Mutating a minibinder against a DUF222 domain-containing protein

Target, a DUF222 domain-containing protein from Actinomycetes: MTRFGDRDRSLEELERDCWPAPLGVETRLMATARELRRKPLGGLTVEDMRLLIGQDVGLAHLLPLAVEVLRSDPLAKGDMYEGDLLSAVLTRSAEVWGESPELRREVRLIVSELAEVPPALKRQVEGFLAL

Starting binder: SKTLEELFKELKKAKDEEEKKKILMQMREKAAEYEEGSALLKAIDDLMDDTDDEQLFKKLEKAYNKFMKKIKAKQ

In silico complex, binder last:
């Protein structure tokens, strides 16, 4: 509950940070990230979270949300492959996990309970557990 | 909804032209956000014009494999 108390609000609102209009050509990925930052947290899909987390956007608000999804479905699918949300979570830097030790512990439990690690996730799981 | 990986598996099994085009359009949508997907998008568009062409399919498969490798390595 405390981690999702503001599901009616967007990352833009929660971070109190409106990204300025791009001065030049913006990549399609960053244009999408900008649009998703205006979407209420409760309306973000698994793909939306995968995309934003992979770009290190909104981690303080999105990592707890993603972990809640992963507890129920560790191999939750965005648009690319089975387990791609978990992959985006597992590949955050050590600094992110140093700031969020409780979330790190929850993710360790999630991966420890996987019956089989899909080949696509094997390296990421190993790297995460070595942190 | 289906992932890009699931859609490619379905494309390999599809025999009907209209089914193939439907799958190709869905694959296009999933890859469109990525600049790394430019070769895959071109291969999709080429195969859309002649869905039974085995050479174009092999080019798509190669581009798909390269794209998925990059996506999986980036995360």
């Amino acid at each position: 509950m405390t981690r999702f108390g503001d599901r009616d609000r967007s990352l833009e609102e929660l971070e109190r940070d409106c990204w300025p209009a791009p001065l030049g050509v913006e990549t399609r990925l960053m244009a999408t990230a900008r649009e998703l930052r205006r979407k209420p947290l409760g309306g973000l899909t698994v793909e939306d979270m995968r995309l934003l987390i992979g770009q290190d956007v909104g981690l303080a608000h999105l990592l707890p949300l993603a972990v809640e999804v992963l507890r129920s479905d560790p191999l939750a699918k965005g648009d690319m492959y089975e387990g791609d949300l978990l992959s985006a979570v597992l590949t955050r830097s050590a600094e992110v996990w140093g700031e969020s030790p409780e979330l790190r512990r929850e993710v360790r439990l999630i991966v420890s309970e996987l019956a089989e690690v899909p080949p696509a996730l094997k390296r990421q799981v190993e790297g995460f557990l070595a942190l | 909804s289906k992932t890009l990986e699931e859609l490619f598996k379905e494309l390999k099994k599809a025999k009907d032209e209209e089914e193939k085009k439907k799958i190709l359009m869905q694959m296009r949508e999933k890859a469109a956000e990525y600049e790394e997907g430019s070769a895959l998008l071109k291969a999709i568009d080429d195969l859309m014009d002649d869905t039974d062409d085995e050479q174009l399919f092999k080019k798509l498969e190669k581009a798909y494999n390269k794209f998925m490798k990059k996506i999986k390595a980036k995360q």

All structures and binding changes here are computed predictions, not measurements.

1. Problem: Would K to F at binder position 72 mature affinity? Solution: Yes, predicted affinity improves. In helix 4, K72 rests against target Y81 and A120 and hydrogen-bonds to target Q124 through the backbone. F72 loses that bond but keeps the packing, which an aromatic ring may do better. This mutant becomes the baseline, the design that further mutations build on.

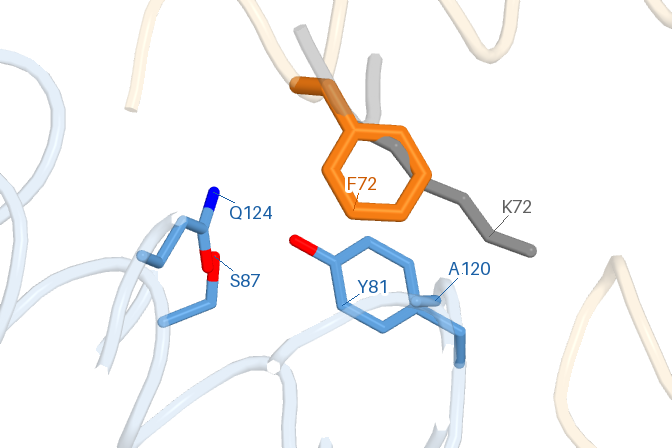
K (gray) to F (orange) at position 72, with target Y81, S87, A120 and Q124 in blue. In every panel, a dashed line is a polar contact in that particular model; the text follows the consensus of the predictions, so the two can differ.

2. Problem: Gain, loss or no change from E to D at position 33? Solution: A predicted gain. This loop residue keeps its backbone hydrogen bond with target L29, and now hydrogen-bonds to target T32 where it merely touched it before. A shorter side chain may fit this spot better. D33 joins the baseline.

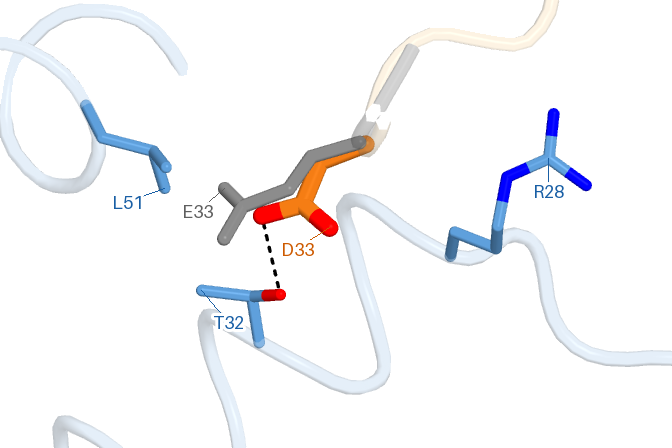
E to D at position 33, with target R28, T32 and L51.

3. Problem: What is the net effect of K to H at position 30? Solution: A large loss in predicted binding. K30, in helix 2, forms a salt bridge with target D79. H30 finds no lasting partner, and the binder sits differently. Histidine, shorter and mostly uncharged, probably cannot replace the ion pair. K30 stays.

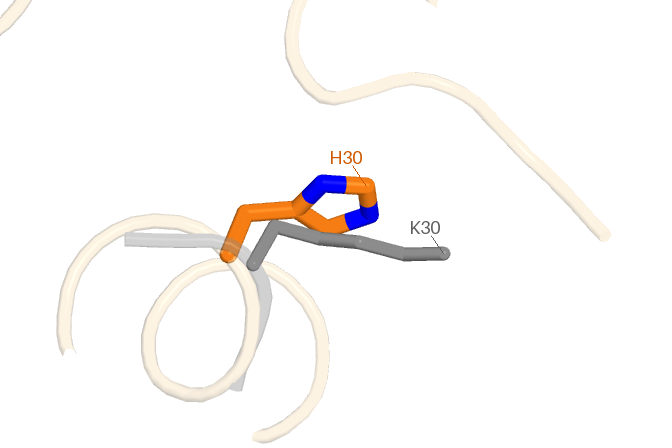
K to H at position 30, with the old binder laid onto the new pose and no target residue near enough to draw.

4. Problem: Would Y to F at position 34 compromise the binder's hold? Solution: Yes, the modelled hold is much weaker. Both rings lie against target L29 and M80, but without its hydroxyl this loop residue loses a hydrogen bond to target R50. That bond appears important, and a new one from binder Q75 to the backbone of target A88 does not compensate. Y34 stays.

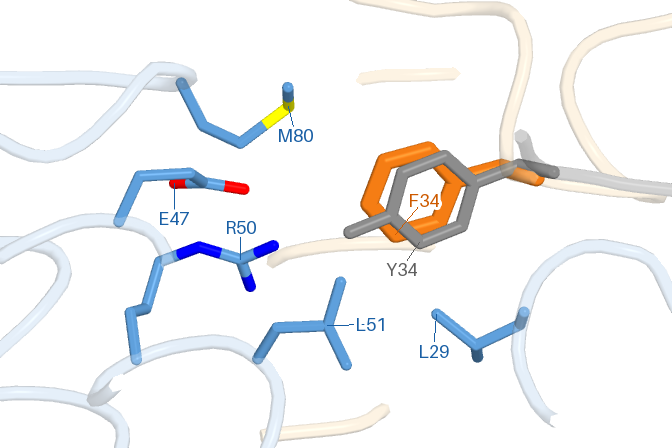
Y to F at position 34, with target L29, R50 and M80.

5. Problem: Are E to L at position 5 and F to L at position 72 together expected to enhance or reduce affinity? Solution: They are expected to reduce it greatly. In helix 1, L5 preserves the contacts with target M80 and Y81. L72 still meets target Y81 but no longer reaches A120 or Q124, which the baseline's ring touches. Reduced packing or the lost charge at position 5 could be responsible. Neither mutation is kept.

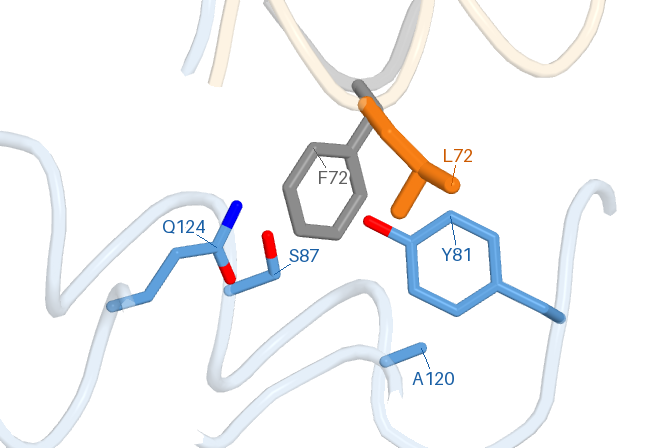
F to L at position 72, with target Y81, A120 and Q124.

6. Problem: Do K to L at position 30 and D to E at position 33 weaken or strengthen the grip? Solution: They sharply weaken the predicted grip. The salt bridge to target D79 disappears and the binder shifts, with E33 leaving target L29 and T32 for a backbone hydrogen bond with R123. This echoes mutant 3, although undoing the favorable D33 may also contribute. The baseline stands.

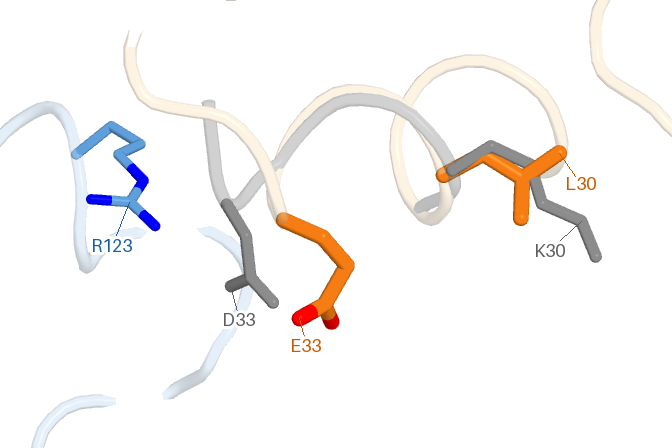
K to L at position 30 and D to E at position 33, with target R123 and the old binder laid onto the new pose.

7. Problem: Would E to R at position 35 with Q to R at position 75 mature affinity? Solution: No, predicted affinity erodes badly. In helix 3, R35 only grazes target T27, where E35 packed. At the binder's tail, R75 gives up a hydrogen bond to target Y81 and brings positive charge near target R50, suggesting repulsion. Binder I71 and F72 also lose some packing. Neither mutation can be blamed alone, and both are dropped.

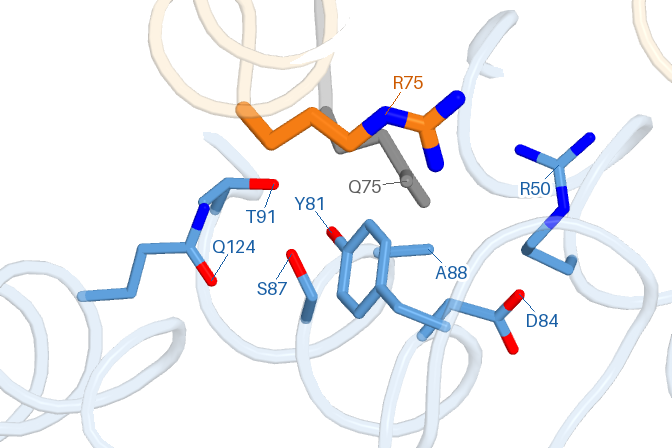
Q to R at position 75, with target R50, Y81, A88 and T91.

8. Problem: Gain, loss or no change from Y to F at position 34 with I to Q at position 71? Solution: A predicted loss. The hydrogen bond to target R50 goes again. In helix 4, I71 packs against target M80, whereas polar Q71 only brushes R50, M80 and Y81. Since F34 is harmful by itself, the effect of Q71 is unclear. The baseline is unchanged.

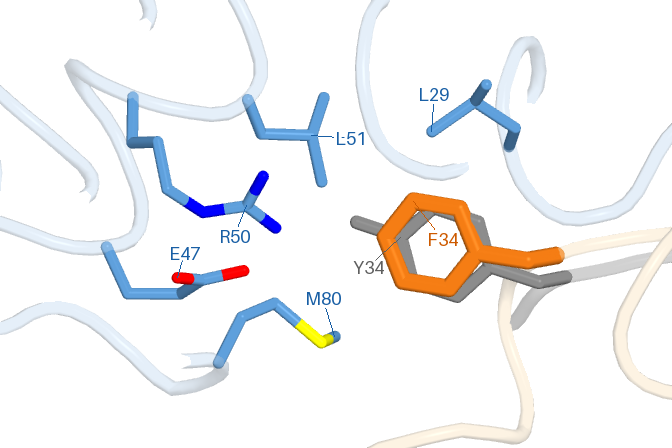
Y to F at position 34, with target L29, E47, R50, L51 and M80.

9. Problem: What is the net effect of F to Y at position 67? Solution: A net loss in computed binding. Either ring in helix 4 touches target M80, but the hydrogen bonds from binder D33 to target T32 and binder Y34 to target R50 vanish. The added hydroxyl may disturb local packing enough to unsettle that loop. F67 stays.

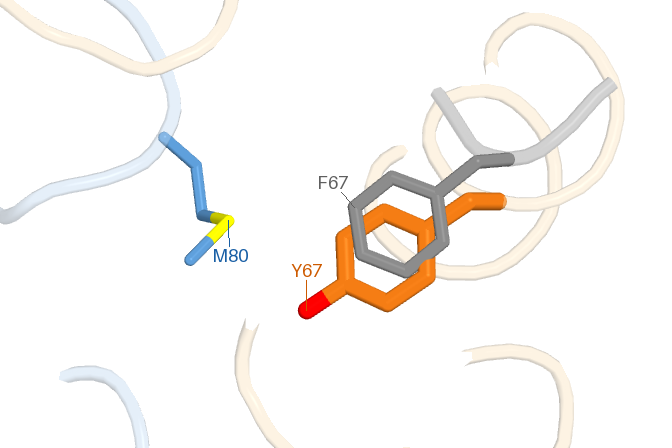
F to Y at position 67, with target M80.

10. Problem: Would I to F at position 71 with F to R at position 72 compromise the hold? Solution: Unlikely; the hold is predicted to tighten. I71 touches only target M80, while F71 spans R50, M80 and Y81. R72 keeps target Y81 but gives up A120 and Q124. Broader packing at 71 plausibly outweighs that loss, though this pair alone cannot show it. Both mutations enter the baseline.

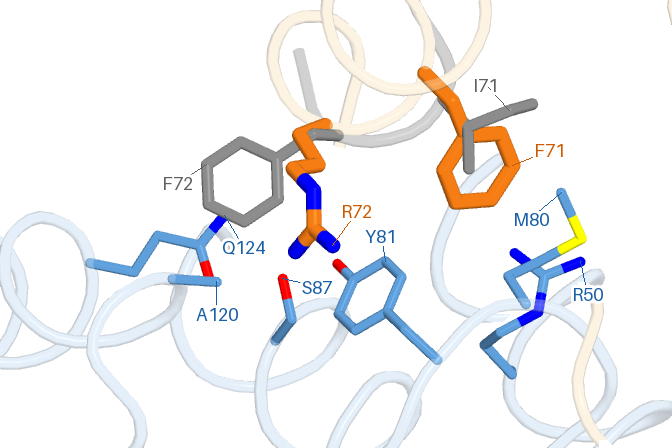
I to F at position 71 and F to R at position 72, with target R50, M80, Y81, A120 and Q124.

11. Problem: Are D to T at position 33 and Q to N at position 75 expected to enhance or reduce affinity? Solution: Neither; predicted affinity is about the same. T33 keeps the backbone bond with target L29 but loses target R28 and T32. N75 trades target Y81 and A88 for a hydrogen bond to Q55. The changes may cancel, or the lost contacts may matter little. The baseline keeps D33 and Q75.

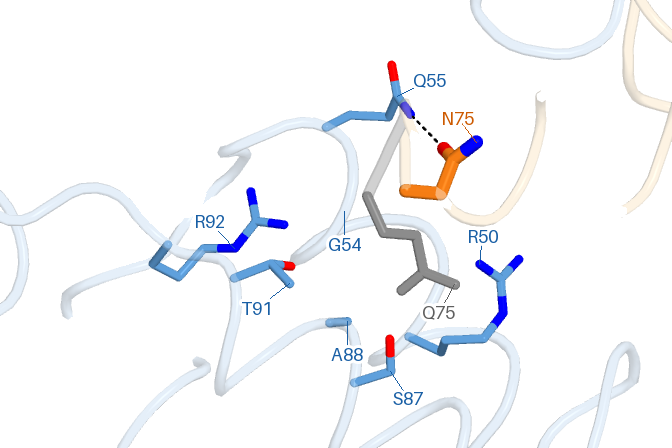
Q to N at position 75, with target R50, Q55, A88 and T91.

12. Problem: Does F to Y at position 71 weaken or strengthen the grip? Solution: It weakens the modelled grip. Y71 still lies against target M80 and Y81, but hydrogen-bonds to R50 instead of packing against it, and binder M68 loses touch with target Y81. The new bond apparently does not repay the lost packing. F71 stays.

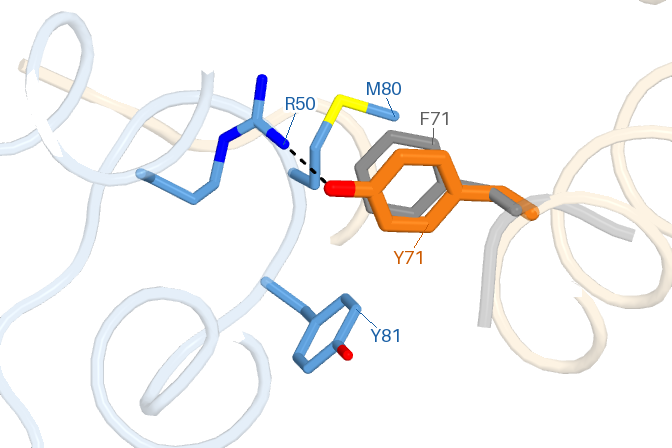
F to Y at position 71, with target R50, M80 and Y81.

13. Problem: Would F to E at position 71 with R to I at position 72 mature affinity? Solution: No, predicted affinity erodes. E71 forms a salt bridge with target R50 but abandons M80 and Y81. I72 keeps target Y81 and adds a backbone hydrogen bond with Q124. Losing the ring is a likely cause, although I72 may share the blame. Neither is carried forward.

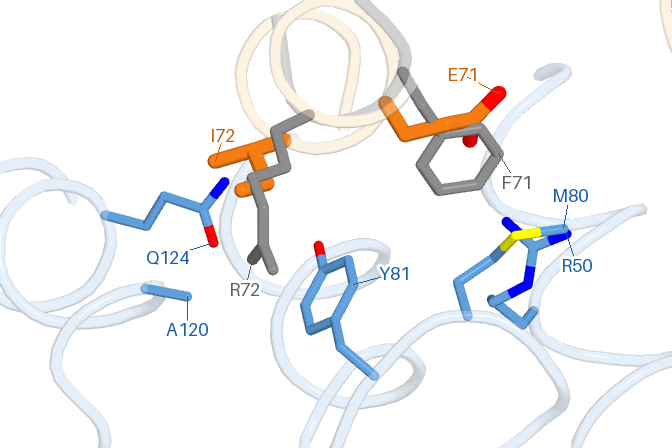
F to E at position 71 and R to I at position 72, with target R50, M80, Y81 and Q124.

14. Problem: Gain, loss or no change from F to Y at position 67, now alongside F71 and R72? Solution: A large predicted loss. F67 rests on target M80, but the mutant cannot be placed reliably on the target, so no new contacts explain the result. As in mutant 9, a hydroxyl seems unwelcome here. F67 remains.

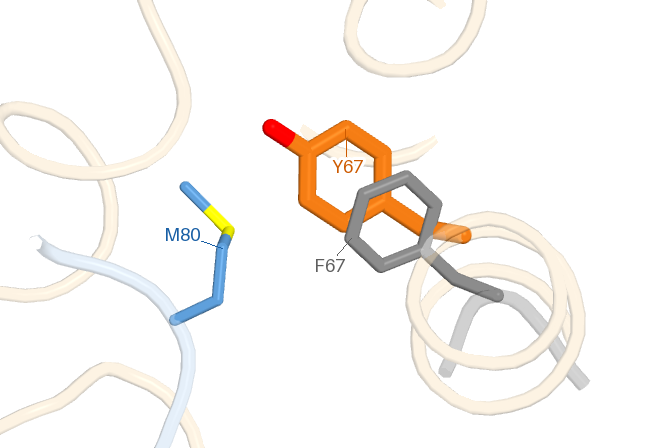
F to Y at position 67, beside target M80.

15. Problem: What is the net effect of F to I at position 71? Solution: A net loss in predicted binding. I71 reaches only target M80, and binder A32 loses its backbone hydrogen bond with target R28. Because R72 is unchanged, this reversal isolates the benefit of F71, probably its reach to target R50 and Y81. The baseline keeps F71.

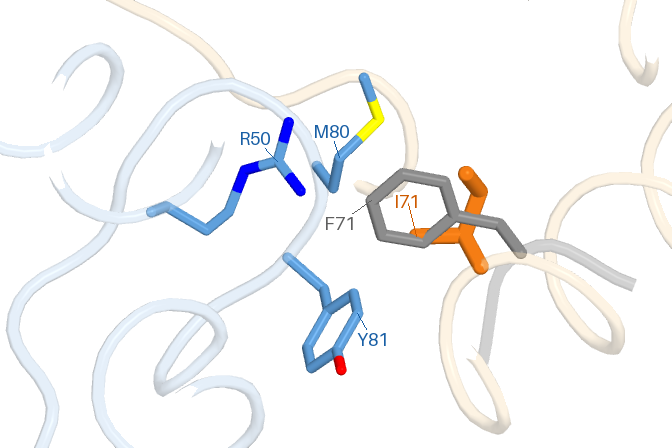
F to I at position 71, with target R50, M80 and Y81.

16. Problem: Would A to D at position 32 compromise the hold? Solution: Unlikely; the predicted hold stays about the same. At the end of helix 2, a backbone hydrogen bond with target R28 gives way to a salt bridge with the same residue, perhaps an even exchange. A32 stays.

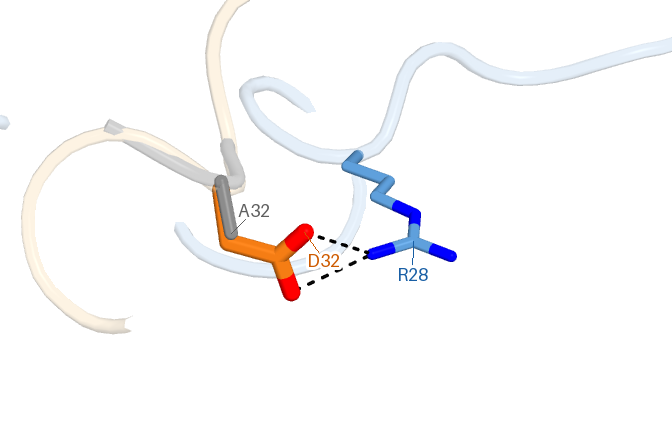
A to D at position 32, with target R28.

17. Problem: Is L to W at position 4 expected to enhance or reduce affinity? Solution: It is expected to reduce it greatly. L4, in helix 1, shares a backbone hydrogen bond with target D79 and nestles against M80. Tryptophan may be too bulky, but the mutant's position on the target is too uncertain for contacts to confirm this. L4 stays.

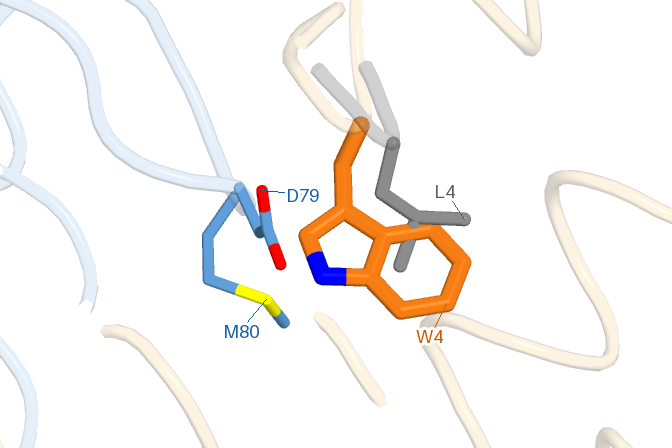
L to W at position 4, with the mutant laid onto the baseline's pose beside target D79 and M80.

The best design is mutant 10, predicted to bind far better than the starting binder. It carries E to D at position 33, I to F at position 71 and K to R at position 72.

Final binder: SKTLEELFKELKKAKDEEEKKKILMQMREKAADYEEGSALLKAIDDLMDDTDDEQLFKKLEKAYNKFMKKFRAKQ

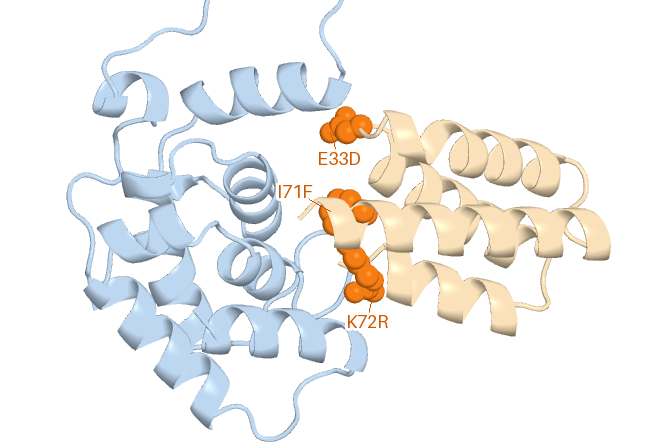
The final complex, with the target pale blue, the binder pale orange and side chains that differ from the start as orange spheres.

The predictions favor a binder that surrounds target M80 and Y81 with nonpolar side chains, here L4, F67, M68 and F71, while the backbone at positions 4 and 5 pairs with target D79 and M80. Phenylalanine is preferred to tyrosine at both 67 and 71, and to isoleucine at 71. Position 72 touches target Y81 in every form tried: phenylalanine improves on lysine, and arginine serves alongside F71.

Among polar contacts, the predictions favor lysine at 30 for target D79, tyrosine at 34 for target R50, and a short side chain such as aspartate at 33, beside target L29 and T32. They argue against tryptophan at 4, removing the charge at 30 or the hydroxyl at 34, and possibly a positive charge at 75. They also discourage giving up packing at 71 for a hydrogen bond or salt bridge to target R50.